# Designing a helical minibinder against RutC

This site on RutC, a putative aminoacrylate peracid reductase from Alphaproteobacteria, poses a problem of mixed chemistry. Aromatic and aliphatic side chains lie among charged ones, so a binder must cover nonpolar surface while leaving the charges with water or a partner.

Target sequence: MDRTIIDVPVISAGLRRIGAPVSALVRSGGMLYTCGMPPIDLNSGEIVRGDITTQARAALEALAFALDFGGSSLSQTVKATVYLADNAFAAAMNAVYRDYFPDGFPARTCVAINTWPDFAIEIECIAPVLRPVDRAPDGTVQI

Starting binder, 71 residues: LEEIISIGEDLFAELEELMKKTKNQEFKAKYRELAAEFERLKNSPQATYQDYKNLNAAAYVLDWNTRKALQ

Predicted starting complex, target first:
């Protein structure tokens, strides 16, 4: 089974604009793999600034959007990886994070890493394709 | 080409109903812009698959953002 690189609205355009060598979303073997998702405002495509609570929410909302576009749901994530600019952010991040998994938490790794200059969190998710469709919601053929 | 246009028809029909629920004038203005462009593309023999894909993607984003704002 070959992999499919999915062009996710707003997010993929943002990655292309900054020249990042990263795909926002890849499908393979009935699974979806997101990039490390920064805190993106889906209205503007810009990085959301603010405290870790605000940024964590924005990253999780962008993940929910990307996974829905790919035929899945954030709440059905099987593995999440959280990257924090500072381990001190973990408690506040967890408080936001738990609201997005009302039916049980995915397997998870959370690590602190050297910072990005503009934001404090990325989150990546691996989730099953729940709606195997011939087309993405924008009409792209998914054979 | 017919299939991607059909997806657009469904997206814009859903957006039209969604615009009745929101009070956000920027979302309504964006809807009118996208809907007008969709009609222009359907009347243009030069319209490409990529044109429709881009427009449908914008419609999907507007739908998502509008639904989130209503929650």
């Amino acid at each position: 089974m070959d992999r499919t690189i999915i062009d996710v609205p707003v997010i993929s355009a943002g990655l292309r604009r900054i020249g990042a060598p990263v795909s926002a979303l890849v499908r393979s073997g009935g699974m979806l793999y997101t990039c490390g998702m920064p805190p993106i405002d889906l209205n503007s495509g810009e990085i959301v600034r603010g405290d870790i609570t605000t940024q964590a929410r924005a990253a999780l909302e962008a993940l929910a959007f990307a996974l829905d576009f790919g035929g899945s749901s954030l709440s059905q994530t099987v593995k999440a990886t959280v990257y924090l600019a500072d381990n001190a952010f973990a408690a506040a991040m967890n408080a936001v994070y738990r609201d997005y998994f009302p039916d049980g938490f995915p397997a998870r790794t959370c690590v602190a890493i050297n910072t990005w200059p503009d934001f404090a969190i990325e989150i990546e998710c691996i989730a099953p394709v729940l709606r195997p469709v011939d087309r993405a919601p924008d009409g792209t053929v998914q054979i | 080409l017919e299939e991607i246009i059909s997806i657009g028809e469904d997206l814009f029909a859903e957006l039209e109903e969604l615009m009745k629920k929101t009070k956000n004038q920027e979302f309504k203005a964006k809807y009118r812009e996208l809907a007008a462009e969709f009609e222009r593309l359907k009347n243009s023999p030069q319209a490409t698959y990529q044109d429709y894909k881009n427009l449908n993607a914008a419609a999907y984003v507007l739908d998502w953002n509008t639904r989130k704002a209503l929650q």

All structures and outcomes here come from computation, with no affinity ever measured. Each candidate makes one or more swaps in the baseline, the best binder so far. Target residues are always labelled as such; all others belong to the binder.

Candidate 1. W64→V replaces a tryptophan on helix 3 that rests against target A64, F65 and D68. Predicted binding is sharply reduced, and no reliable bound arrangement emerges. Valine is probably too short to cover the stretch of target helix beneath the broad indole ring.

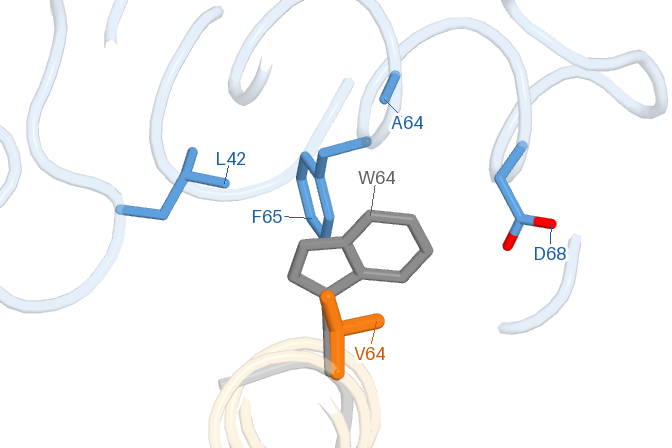
W64→V is overlaid on the baseline pose, with the old side chain gray, the new one orange, and target L42, A64, F65 and D68 blue. Dashes in these pictures mark polar contacts in a single prediction; the text follows the consensus of the predictions, so the two can differ.

Candidate 2. E3→D/W64→I shortens a helix 1 acid paired with target R135 and replaces the same tryptophan. The result is a large predicted loss, with the binder's placement uncertain. The missing ring is the likelier cause, given candidate 1, although E3→D may contribute.

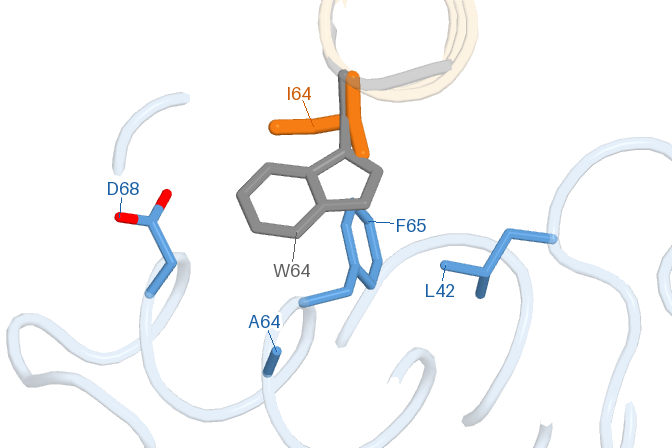
W64→I is overlaid on the baseline pose beside target L42, A64, F65 and D68.

Candidate 3. A57→V enlarges a helix 3 alanine touching target P9 and D138. This is computed to be unfavorable. Valine keeps both neighbors, and helix 1 gains polar contacts with target R135, but K53 loses target D7 and T140. The extra bulk may disturb a close fit.

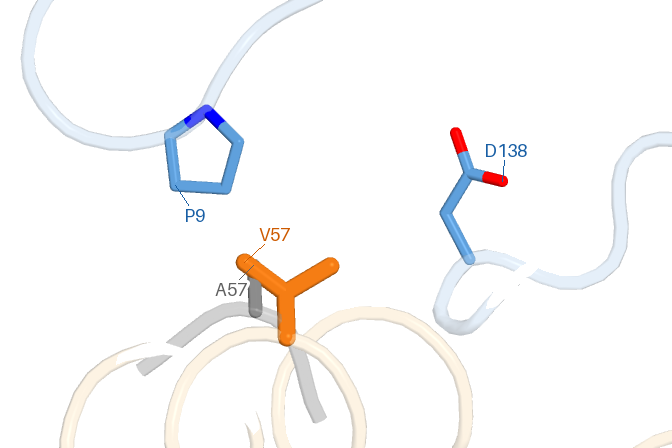
A57→V is shown with target P9 and D138.

Candidate 4. E17→G/N65→Q changes a helix 1 residue with no lasting target contact and lengthens a helix 3 amide that hydrogen-bonds to target N43 and the backbone of target L42. Predicted binding is improved, and both swaps enter the baseline. Q65 keeps only the bond to target N43, while the binder shifts, bringing V61 and W64 against target L42 and breaking E3's salt bridge. Better nonpolar packing may explain the gain, but neither swap is tested alone.

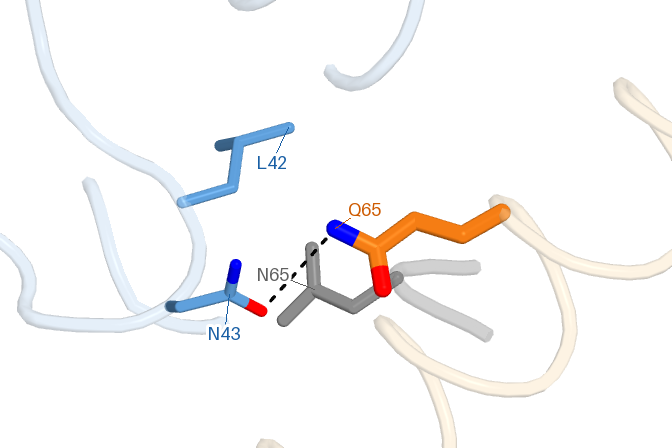
N65→Q is shown with target L42 and N43.

Candidate 5. Y60→L/W64→I makes two helix 3 aromatics aliphatic. Y60 lies against target F65, F69 and I143, and W64 against target L42, A64, F65 and D68. The pair is predicted to be very harmful. No dependable complex forms, plausibly because both rings around target F65 are gone.

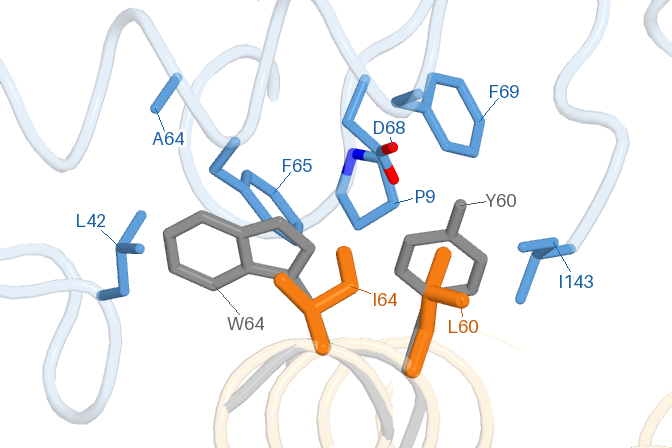
Y60→L/W64→I is overlaid on the baseline pose near target L42, F65, D68 and F69.

Candidate 6. K53→E reverses a charge on helix 3, where lysine pairs with target D7 but sits near the positive target R16. The swap is predicted to boost binding and is carried forward. Glutamate makes the opposite trade, pairing with target R16 while lying near the negative target D7. The arginine appears to be the more useful partner in this arrangement.

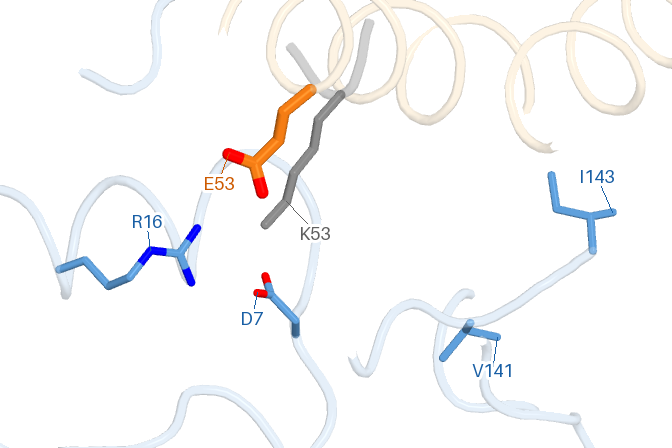
K53→E is shown with target D7, R16, V141 and I143.

Candidate 7. I7→F/R67→F replaces a helix 1 isoleucine that grazes target A136 and a helix 3 arginine paired with target D68. Predicted binding is reduced. The binder moves, F7 meets target P137, and F67 finds no regular partner. Losing the salt bridge may cost more than the new packing returns.

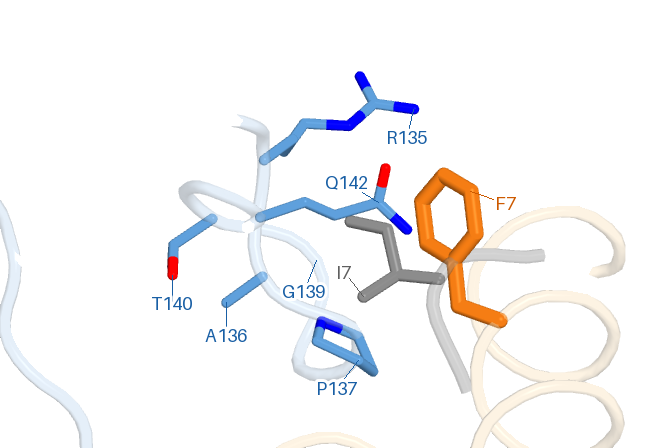
I7→F is shown with target A136, P137 and Q142.

Candidate 8. V61→Y/W64→L alters a helix 3 valine touching target L42 and F65, along with the tryptophan, which now also reaches target E61. The combination is computed to be strongly unfavorable and yields no trustworthy placement. A ring at position 61 apparently cannot make up for one removed from 64.

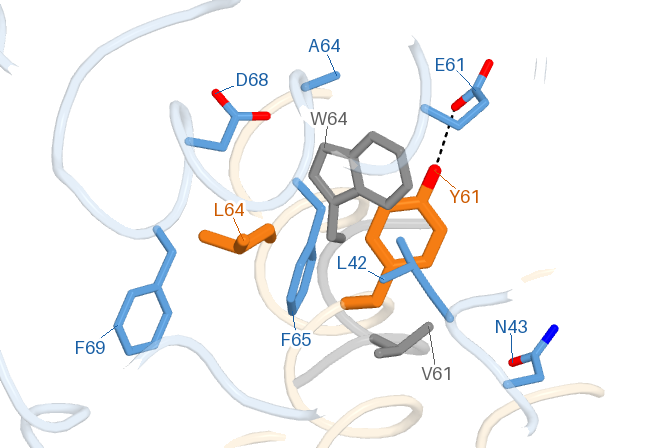
V61→Y/W64→L is shown with target L42, N43, A64, F65 and D68.

Candidate 9. I7→F/V61→K changes the isoleucine near target A136 and puts a charge where valine meets target L42 and F65. A large predicted loss follows. F7 touches target Q142, K61 hydrogen-bonds to the backbone of target N43, and W64 loses target L42 and E61. Lysine probably suits this nonpolar patch poorly, though its effect is not isolated.

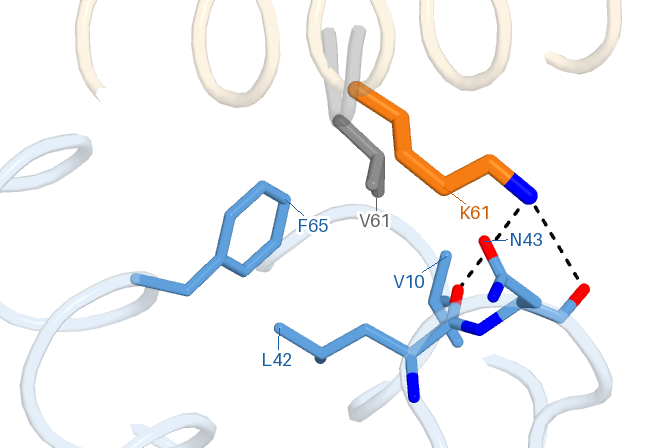
V61→K is shown with target V10, L42, N43 and F65.

Candidate 10. D63→G/W64→D replaces a helix 3 acid lacking a target partner and the ring covering target A64, F65 and D68. This is predicted to diminish binding greatly, leaving the complex ill defined. Aspartate would bring negative charge near target E61 and D68, and glycine may also loosen the helix.

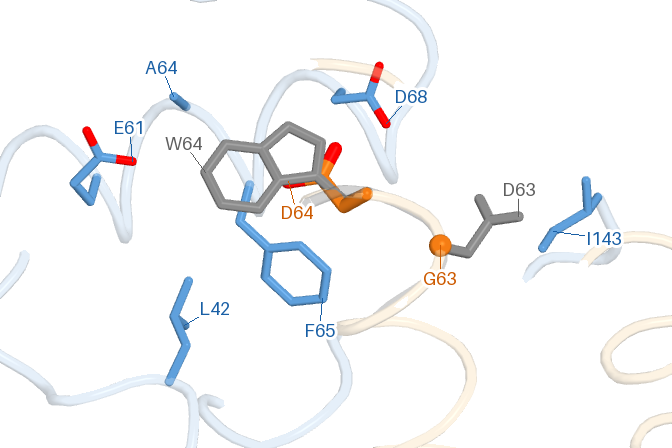
D63→G/W64→D is overlaid on the baseline pose near target E61, A64, F65 and D68.

Candidate 11. W64→I, now alone, replaces the indole spanning target L42, E61, A64, F65 and D68. Predicted binding is severely reduced, and the binder finds no convincing position. Hydrophobicity seems insufficient here, since a branched side chain lacks a ring's flat face.

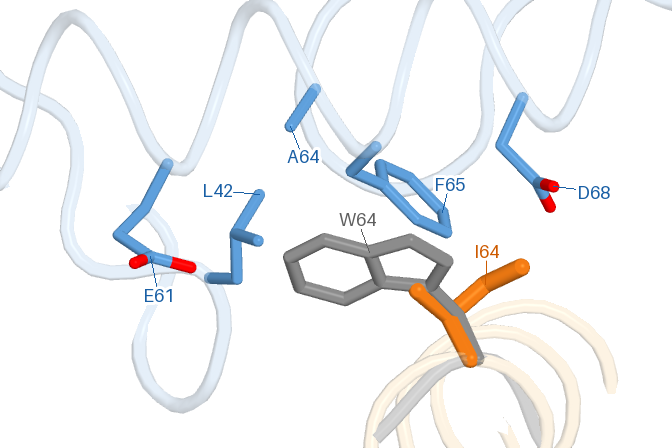
W64→I is overlaid on the baseline pose beside target L42, E61, A64, F65 and D68.

Candidate 12. L55→V/W64→F trims a helix 3 leucine with no persistent target contact and exchanges that same indole for a phenyl ring. The pair gives a predicted gain and joins the baseline. F64 holds target A64, F65 and D68 while giving up target L42 and E61. The smaller ring seems to preserve the essential packing, although L55→V may share the credit.

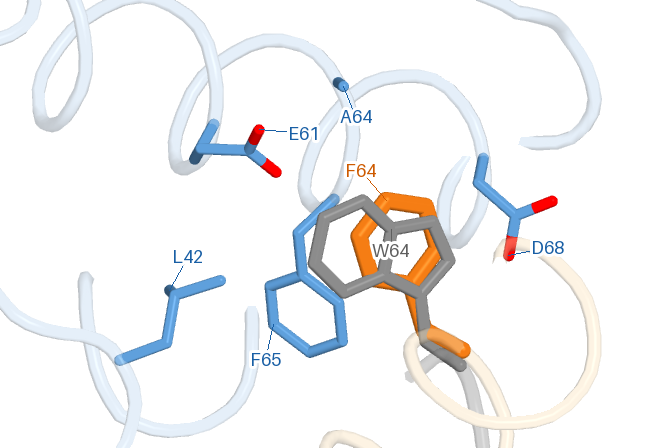
W64→F is shown with target L42, E61, A64, F65 and D68.

Candidate 13. Y60→W/V61→W enlarges the tyrosine on target P9, F65 and F69 and the valine on target L42 and F65. The swaps are predicted to be harmful. Both keep their partners, with W60 adding target R135 and P137 and W61 a hydrogen bond to target N43. These contacts do not explain the loss, though the binder's accompanying shift may reflect crowding.

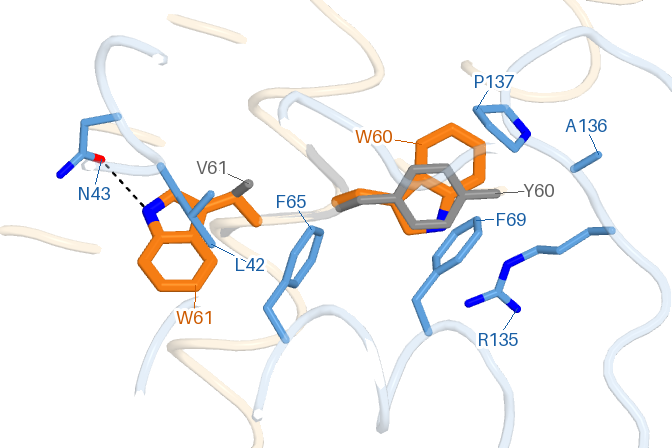
Y60→W/V61→W is shown with target L42, N43, F65, F69, R135 and P137.

Candidate 14. Y49→T changes a helix 3 tyrosine that no longer holds the target backbone as it did at the start. Predicted binding is essentially unchanged, and the baseline stays. The binder shifts and E53 moves away from target D7, but threonine also lacks a partner, suggesting that this position contributes little.

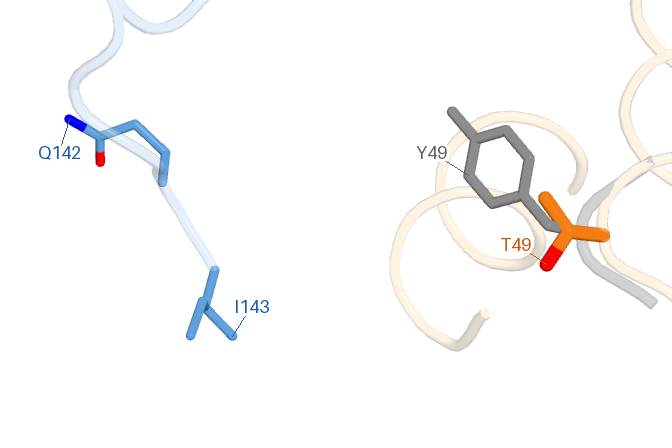
Y49→T is shown with target Q142 and I143.

Candidate 15. E53→F/V61→F replaces the glutamate near target D7 and the valine on target L42 and F65. This is computed to be highly unfavorable. The binder repositions, with F53 on target I143 and F61 on target L42, N43 and F65, while Y60 loses target P9. The added rings may draw helix 3 out of a better fit.

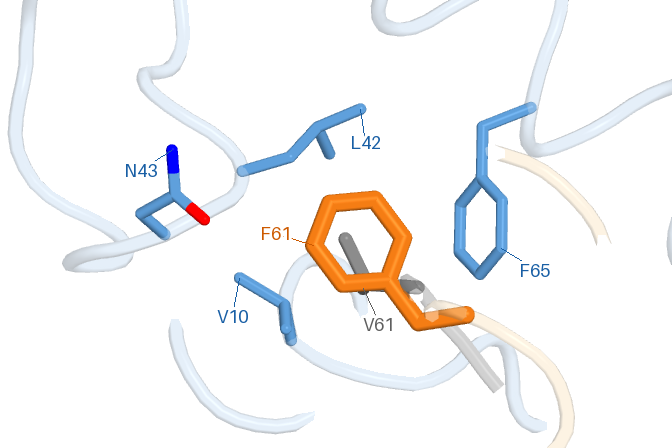
V61→F is shown with target V10, L42, N43 and F65.

Candidate 16. A57→E/F64→L changes the alanine against target P9 and the ring against target A64, F65 and D68. The predicted loss is large, and no clear binding mode remains. Either a charge beside the target proline or the missing aromatic face could be responsible.

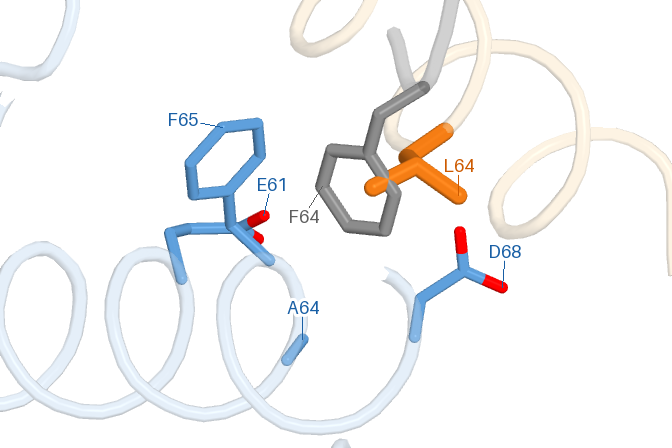
F64→L is shown with target E61, A64, F65 and D68.

Candidate 17. Y49→H/Q65→M replaces the unengaged tyrosine and a glutamine that now only brushes target N43. The pair is predicted to be harmless but is not adopted. H49 makes no lasting contact, while M65 settles against target L42, perhaps trading a marginal polar contact for a comparable nonpolar one.

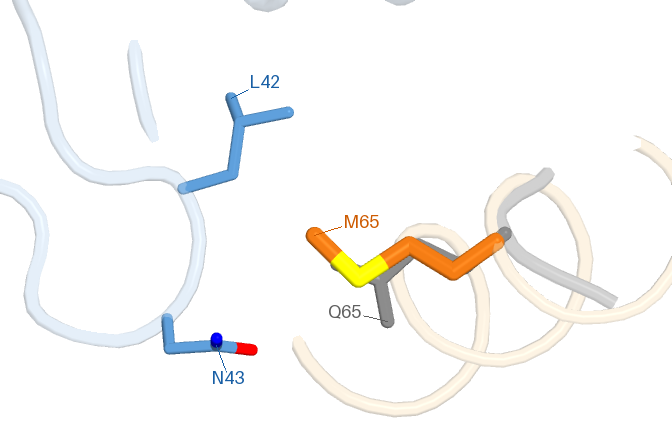
Q65→M is shown with target L42 and N43.

Candidate 18. F64→Q substitutes a flexible amide for the ring on target A64, F65 and D68. The swap is predicted to diminish binding markedly, and the binder cannot be placed reliably. Glutamine has reach but presumably lacks the nonpolar surface this patch needs.

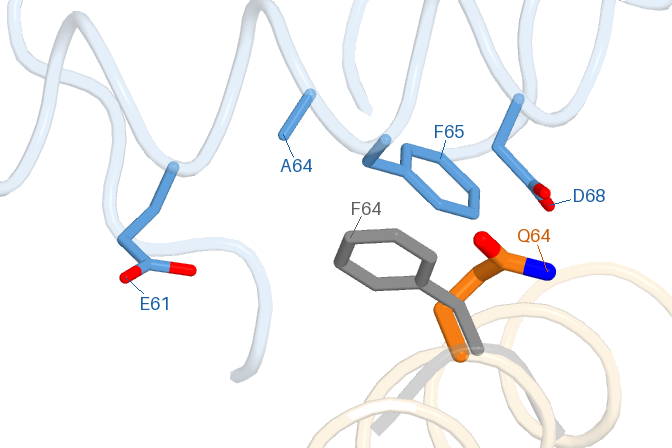
F64→Q is overlaid on the baseline pose beside target E61, A64, F65 and D68.

Candidate 19. Y49→N puts a small amide in place of the tyrosine, which has no regular target partner. It is computed to be about neutral, so the baseline stands. N49 is equally unengaged, and the binder shifts. E53 again leaves target D7 without predicted benefit, suggesting that this repulsion is mild.

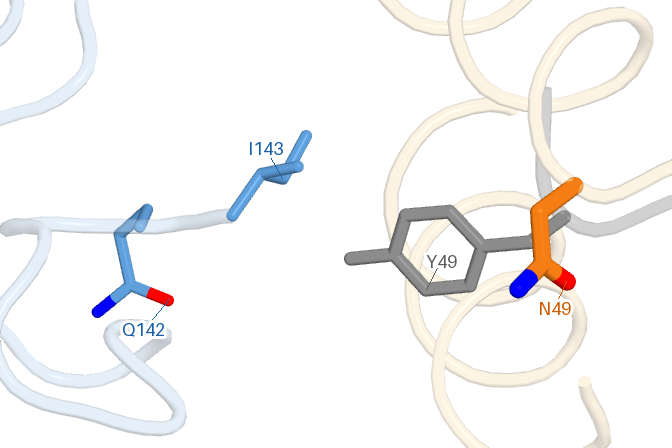
Y49→N is shown with target Q142 and I143.

The best design overall is candidate 12, carrying E17→G/K53→E/L55→V/W64→F/N65→Q. It represents a large predicted gain over the start, and its interface is modelled with confidence.

Final sequence: LEEIISIGEDLFAELEGLMKKTKNQEFKAKYRELAAEFERLKNSPQATYQDYENVNAAAYVLDFQTRKALQ

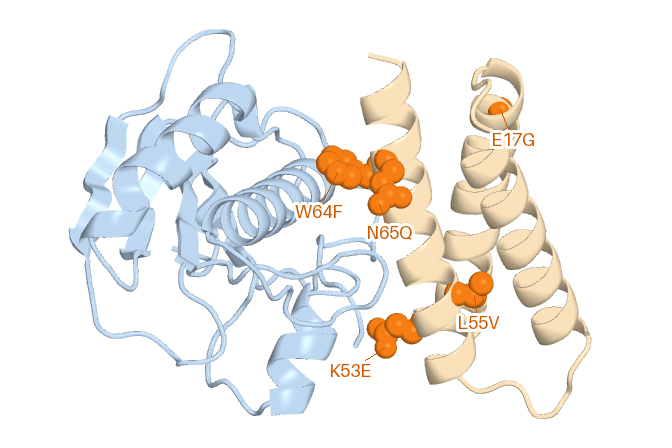
The final complex shows the target in pale blue and the binder in pale orange, with side chains that differ from the start as orange spheres.

The predictions favor an interface carried by helix 3, with Y60, V61 and F64 gathered around target F65. The clearest preference is for an aromatic ring at position 64. Valine, isoleucine and glutamine each bring large predicted losses there, as do pairs containing leucine or aspartate. Position 57 favors alanine over valine against target P9. Tyrosine at 60, over target P9 and F69, and compact valine at 61, against target L42, also appear preferable, although their replacements are tested only in pairs.

Around this core, the predictions favor retaining the positive R67 and K68, which pair with target D68 and E61 respectively, though K68 is never varied. Glutamate is preferred to lysine at 53, even though its bridge to target R16 is absent from the final model. Positions 49 and 65 seem more tolerant. The changes to avoid, by these predictions, are removing the ring at 64 and adding bulk or charge at 57 or 61, even when the larger side chain makes additional contacts.